# Nanobody edits against a GRAM domain-containing protein

Target, a GRAM domain-containing protein from Gammaproteobacteria: MESQTIKSTVAAVQNGVARADGKLSLTVSDLSFVPYNTQLGLGPYSIPRGEITKVEKCLGKGGGIMPVTRDALRITLDGGKQFEFILANPEDWLALLTA

Starting nanobody, numbered sequentially along the chain: QVQLVESGGGLVQAGGSLRLSCAVSGRTFSTLSLGWFRQAPGKEREFVAGIIGYGSRTYVADSAKGRFTISRDNAKNSVYLQMDSLKPEDTALYYCAADTKGVRLKDFSESDYDYWGQGTQVTVSS

All structures and binding effects here are inferred by computation, not measured.

## Variant 1

The starting nanobody is the first parent sequence. What does the CDR3 edit K106V do?

Prediction: The modelled interface deteriorates sharply. K106 hydrogen-bonds to the target's G50 backbone, lies against its T53 and forms a salt bridge with its D78. The variant has no reliable pose, perhaps because valine is too short to cover this patch.

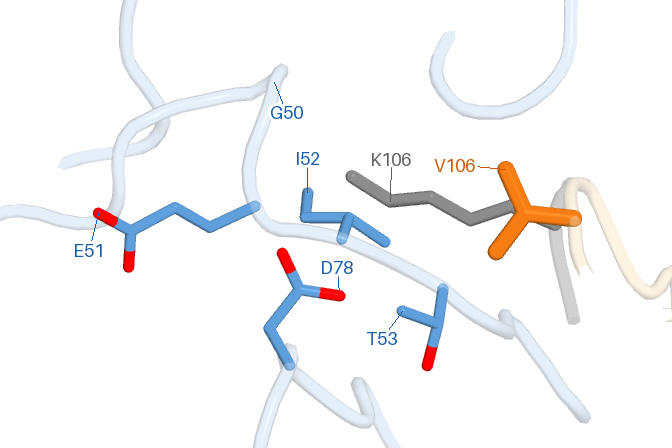
K106V near target G50, T53 and D78, with the old side chain gray, the new one orange and target residues blue. These views use one predicted model apiece and draw its polar contacts as dashes; the text follows the consensus of the predictions, so the two can differ.

## Variant 2

How do R57K, D99S, K106R and D112G fare together?

Prediction: Predicted affinity decreases greatly, and docking becomes uncertain. In the parent sequence, R57 hydrogen-bonds to the target's A99 backbone, while D99 and D112 form salt bridges with target K54. Both acids are removed, but no single edit can be blamed.

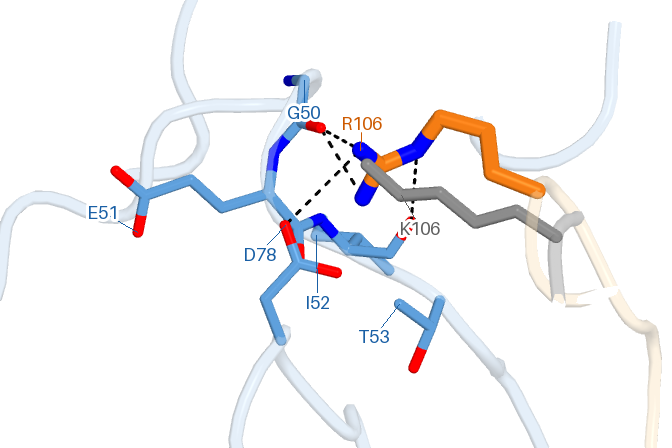
K106R near target G50, T53 and D78.

## Variant 3

What follows from K101Y in CDR3?

Prediction: The edit is predicted to be very harmful, leaving no dependable pose. K101 bonds to target K57 backbone to backbone, which tyrosine could also do, so the contacts do not explain this result.

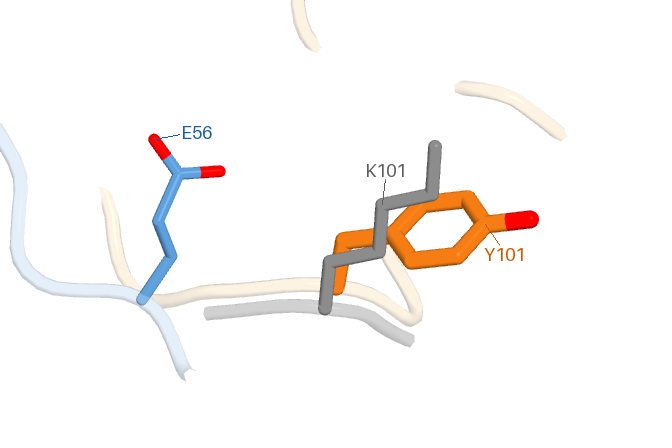
K101Y near target E56.

## Variant 4

What happens with I52Y, D99E, V103I and K106R?

Prediction: Predicted binding is reduced. R106 keeps lysine's contacts and adds a backbone bond to target T53, and L105 gains packing. However, binder positions 99 and 112 lose their salt bridges to target K54, I103 loses valine's contact with target L94, and R57 releases target A99. These losses may outweigh the gains.

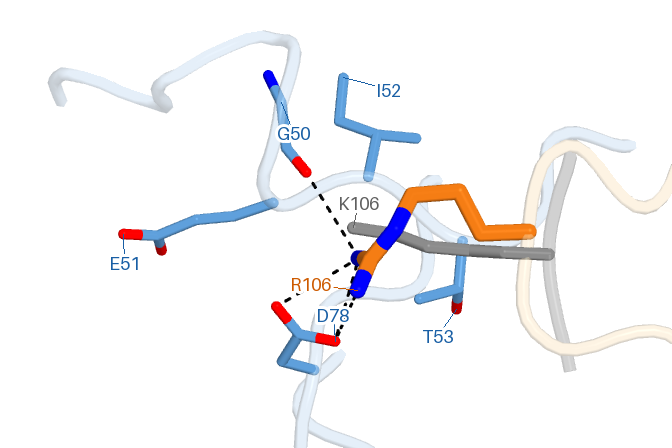
K106R beside target G50, T53 and D78.

## Variant 5

How does the complex respond to R57Y in CDR2?

Prediction: It is predicted to be strongly destabilized, with no settled pose. Arginine's long, flexible side chain may reach the target's A99 backbone in a way that a rigid ring cannot.

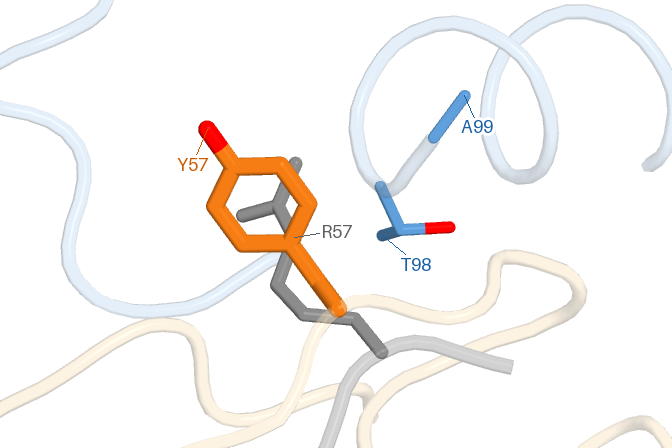
R57Y near target T98 and A99.

## Variant 6

What is the effect of G53P, R57K, R104G and D112G?

Prediction: The modelled interface deteriorates badly, and the nanobody cannot be placed reliably. Glycines remove R104's packing and D112's salt bridge, both with target K54, while proline constrains CDR2 near target T98. Any of the edits could contribute.

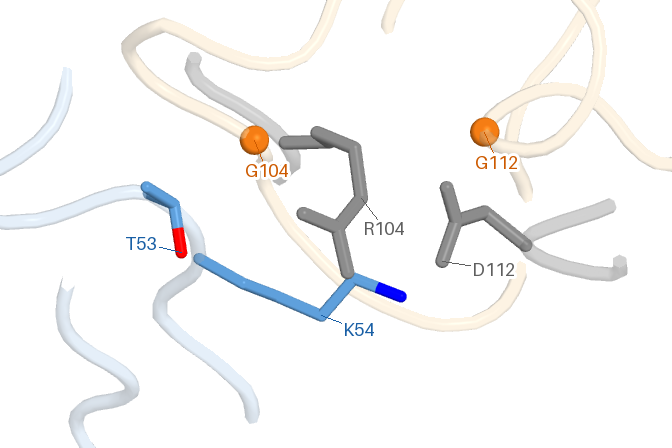
R104G and D112G near target T53 and K54.

## Variant 7

Where do I52L, K101E and K106Y lead?

Prediction: Predicted affinity increases, and this variant becomes the parent sequence. L52 packs against target T98, which isoleucine only grazed, and binder G53 and G55 gain backbone hydrogen bonds to it. E101 bonds to target K54 instead of K57. Y106 still rests on target T53, but lysine's links to target G50 and D78 disappear, as does binder D99's salt bridge. A closer fit around T98 may compensate, though no edit is isolated.

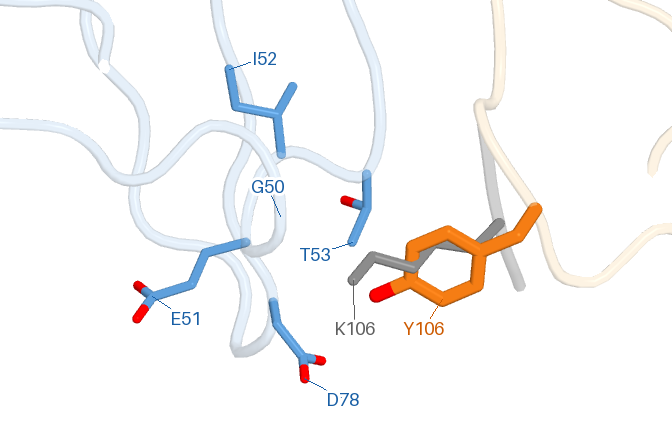
K106Y near target G50, T53 and D78.

## Variant 8

What do Y54I, S56K, R57K and G102S do?

Prediction: They are predicted to destabilize the complex severely, leaving its arrangement uncertain. In the parent sequence, Y54 lies against target E91 and L94, and R57 hydrogen-bonds to the backbone of target L97, T98 and A99. Shorter side chains may fail to preserve these contacts.

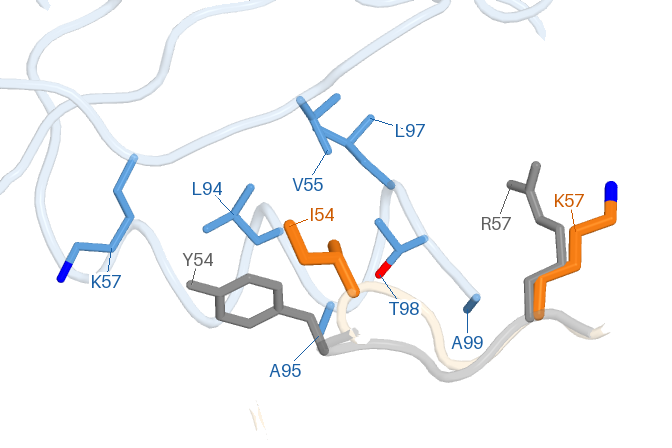
Y54I and R57K, laid onto the parent pose, near target L94, L97, T98 and A99.

## Variant 9

What does G53A change in CDR2?

Prediction: Predicted binding is reduced. Alanine retains glycine's backbone bond to target T98, V103 gains packing with target V55, and Y106 bonds to target G50. The contacts do not account for the decline.

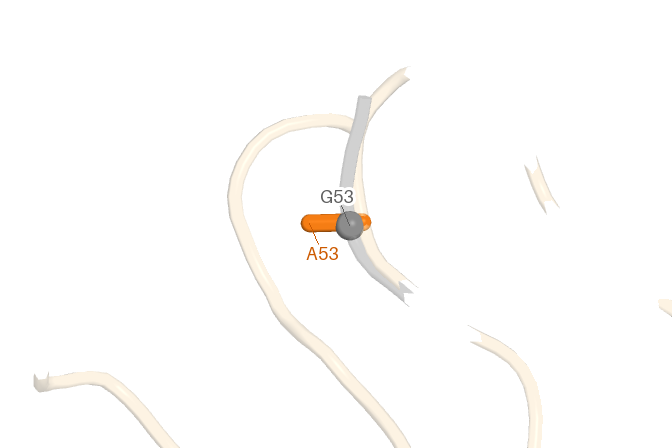
G53A, with no target residue close enough to draw.

## Variant 10

How does S109R in CDR3 affect the complex?

Prediction: The edit is predicted to be harmless, leaving binding about the same. Neither serine nor arginine contacts the target consistently here, which probably explains the tolerance. The parent sequence is retained.

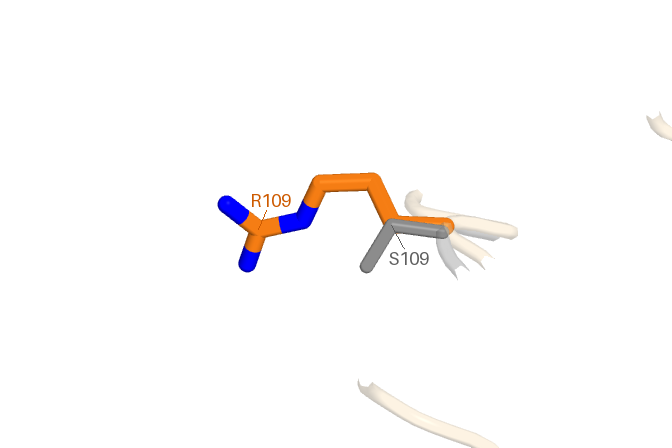
S109R, with no target residue close enough to draw.

## Variant 11

What results from G55M in CDR2?

Prediction: Predicted affinity decreases steeply, and no convincing pose emerges. Binder G55 hydrogen-bonds through its backbone to target T98. Such a close approach to the helix may leave no room for methionine.

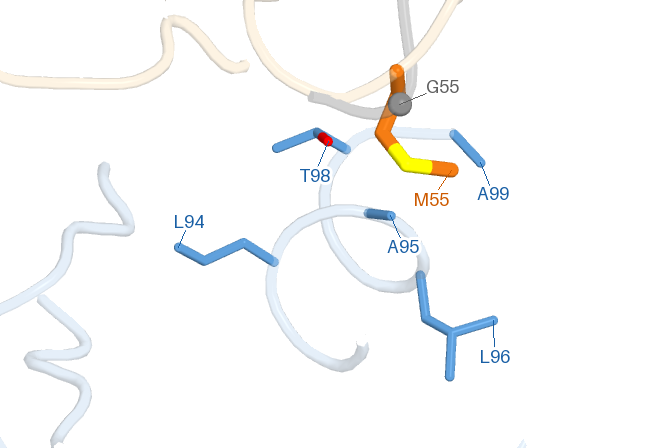
G55M, laid onto the parent pose, near target L94, A95 and T98.

## Variant 12

How do Y54F, V103I and L105E perform?

Prediction: The set is predicted to be highly harmful, with no trustworthy pose. L105 packs against target I52 and T53, where a charged glutamate is plausibly a poor fit. Y54 also loses its hydroxyl near target E91, and V103 grows beside target T98, so the cause is unresolved.

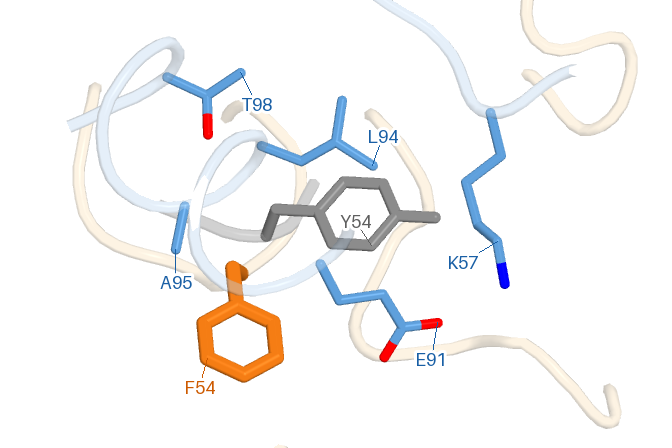
Y54F, laid onto the parent pose, near target E91, L94 and A95.

## Variant 13

What is the consequence of R57E?

Prediction: The modelled interface deteriorates drastically, and the pose becomes unclear. Binder R57 sits near the like-charged target R49, so an acid might seem suitable. However, glutamate's side chain cannot donate hydrogen bonds to the target's L97 and A99 backbone, which probably matters more.

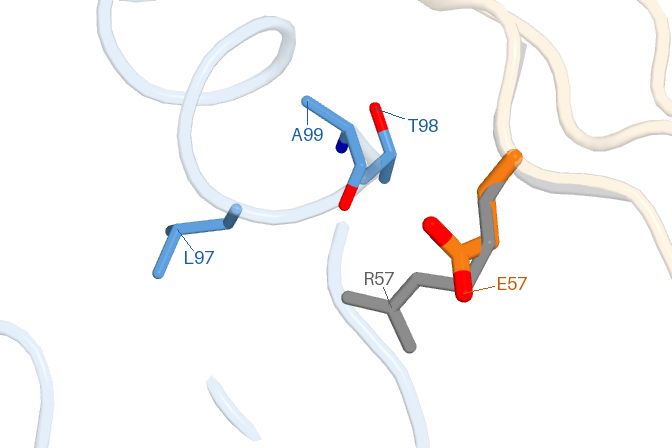
R57E, laid onto the parent pose, near target L97, T98 and A99.

## Variant 14

What comes of G55Y, R57H, R104D and Y106H?

Prediction: Predicted binding is greatly reduced, without a stable placement. D104 would remove the repulsion between R104 and target K54, but a ring at binder position 55 may crowd target T98, and histidine lacks R57's reach. These effects cannot be separated.

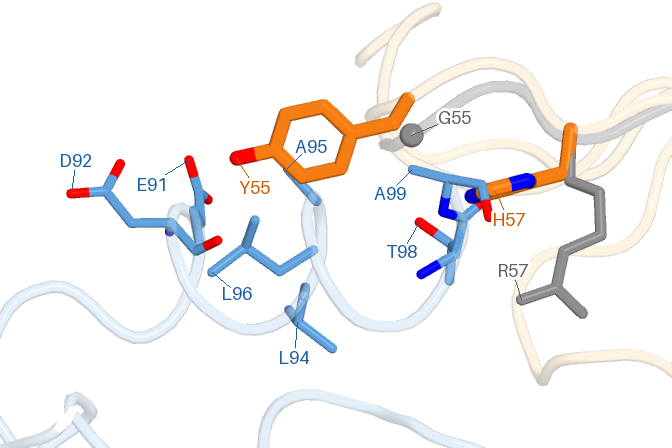
G55Y and R57H, laid onto the parent pose, near target A95, T98 and A99.

## Variant 15

How do G53A, S56G, D107P and S109R act together?

Prediction: The modelled interface improves, giving a new parent sequence. G56 forms a backbone-to-backbone bond with target T98, which serine only brushed. A53 keeps its own bond there, and V103 gains packing with target V55. P107 and R109 make no lasting contact. Alone, G53A was unfavorable and S109R neutral, so the gain may come from S56G, D107P or the combination.

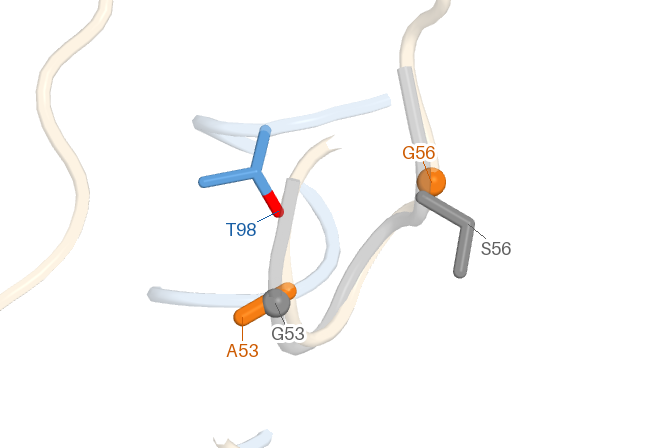
G53A and S56G near target T98.

## Variant 16

What happens with L52I, G56L, E101D and G102D?

Prediction: Predicted affinity decreases markedly, and docking is unreliable. The edits alter L52's packing and G56's backbone bond at target T98, along with E101's bond to target K54. Replacing two glycines may also restrict the loops, though no edit is tested alone.

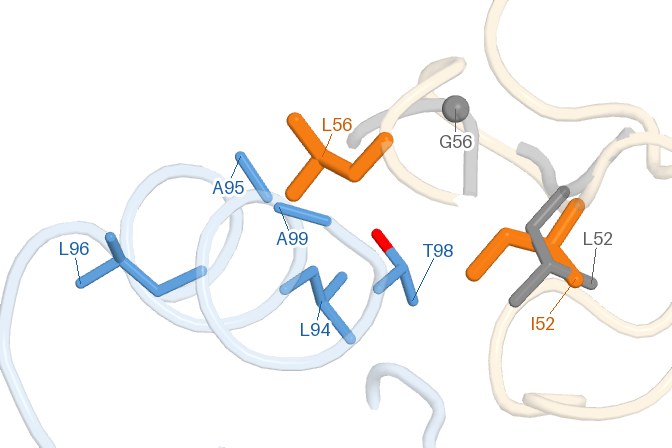
G56L and L52I, laid onto the parent pose, near target A95, T98 and A99.

## Variant 17

What effect do G55T, V103I, R104V and L105F have?

Prediction: They are predicted to destabilize the complex strongly, leaving no clear pose. V103 and L105 pair through their backbones with the target strand at V55 and T53. Larger side chains might disturb that pairing, or threonine might crowd target T98.

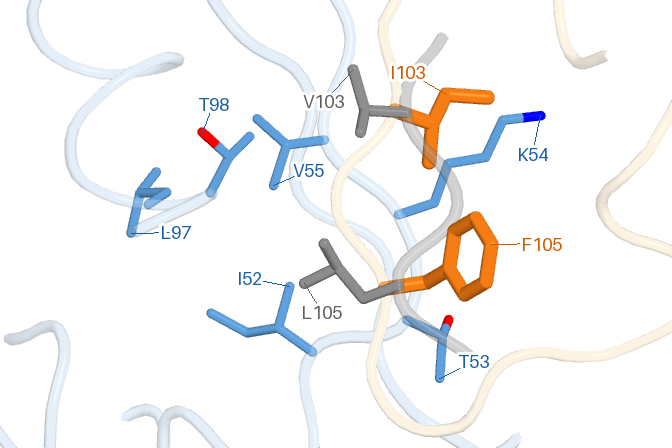
L105F and V103I near target I52, T53, V55 and T98.

## Variant 18

What does F108Y in CDR3 do?

Prediction: The edit is predicted to be helpful and is carried forward. Neither ring touches the target steadily, so contacts offer no explanation. An effect on loop shape is possible.

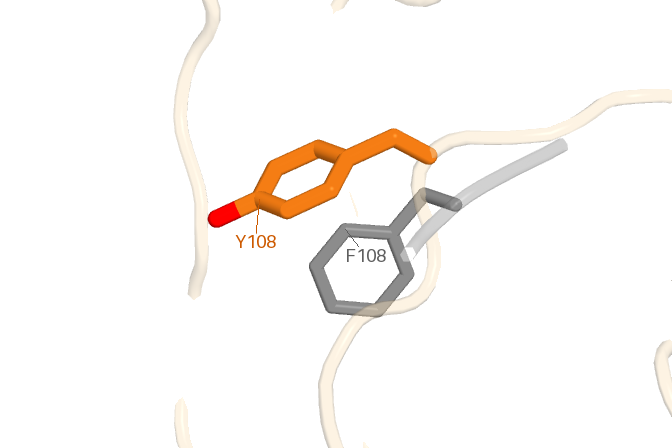
F108Y, with no target residue close enough to draw.

## The final design and what the predictions favor

Variant 18 is the best overall, with a confidently modelled interface and much better predicted binding than the start. It carries I52L, G53A, S56G, K101E, K106Y, D107P, F108Y and S109R.

Final sequence: QVQLVESGGGLVQAGGSLRLSCAVSGRTFSTLSLGWFRQAPGKEREFVAGILAYGGRTYVADSAKGRFTISRDNAKNSVYLQMDSLKPEDTALYYCAADTEGVRLYPYRESDYDYWGQGTQVTVSS

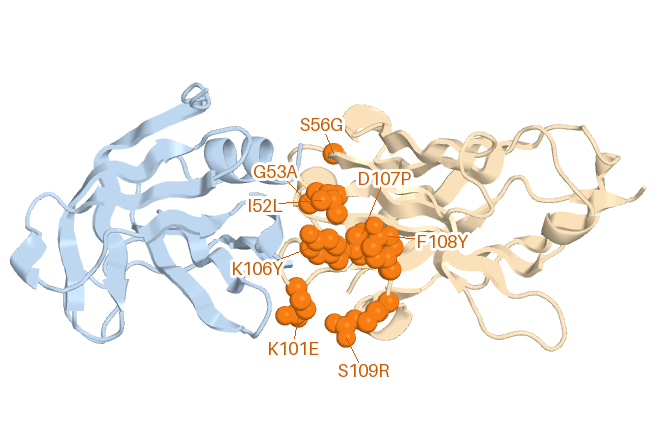
The final complex, with the target pale blue, the binder pale orange and side chains changed from the start as orange spheres.

The predictions favor a CDR2 that wraps closely around target T98. This means leucine at binder position 52 for packing, glycines at 55 and 56 for backbone bonding, and Y54 against target E91 and L94. Arginine at 57 holds the backbone of target L97 to A99, and every variant replacing it fares far worse.

In CDR3, the favored arrangement pairs the backbones of V103 and L105 with the target's V55 and T53, with their nonpolar side chains against target T98 and I52. Position 106 appears to need enough size to cover target T53, and the starting salt bridges seem dispensable.

The predictions argue against bulk at binder position 55, valine at 106, tyrosine at 101 and charge reversal at 57. Enlarging V103 or G56 and replacing L105 also look risky, although those edits appear only in combinations.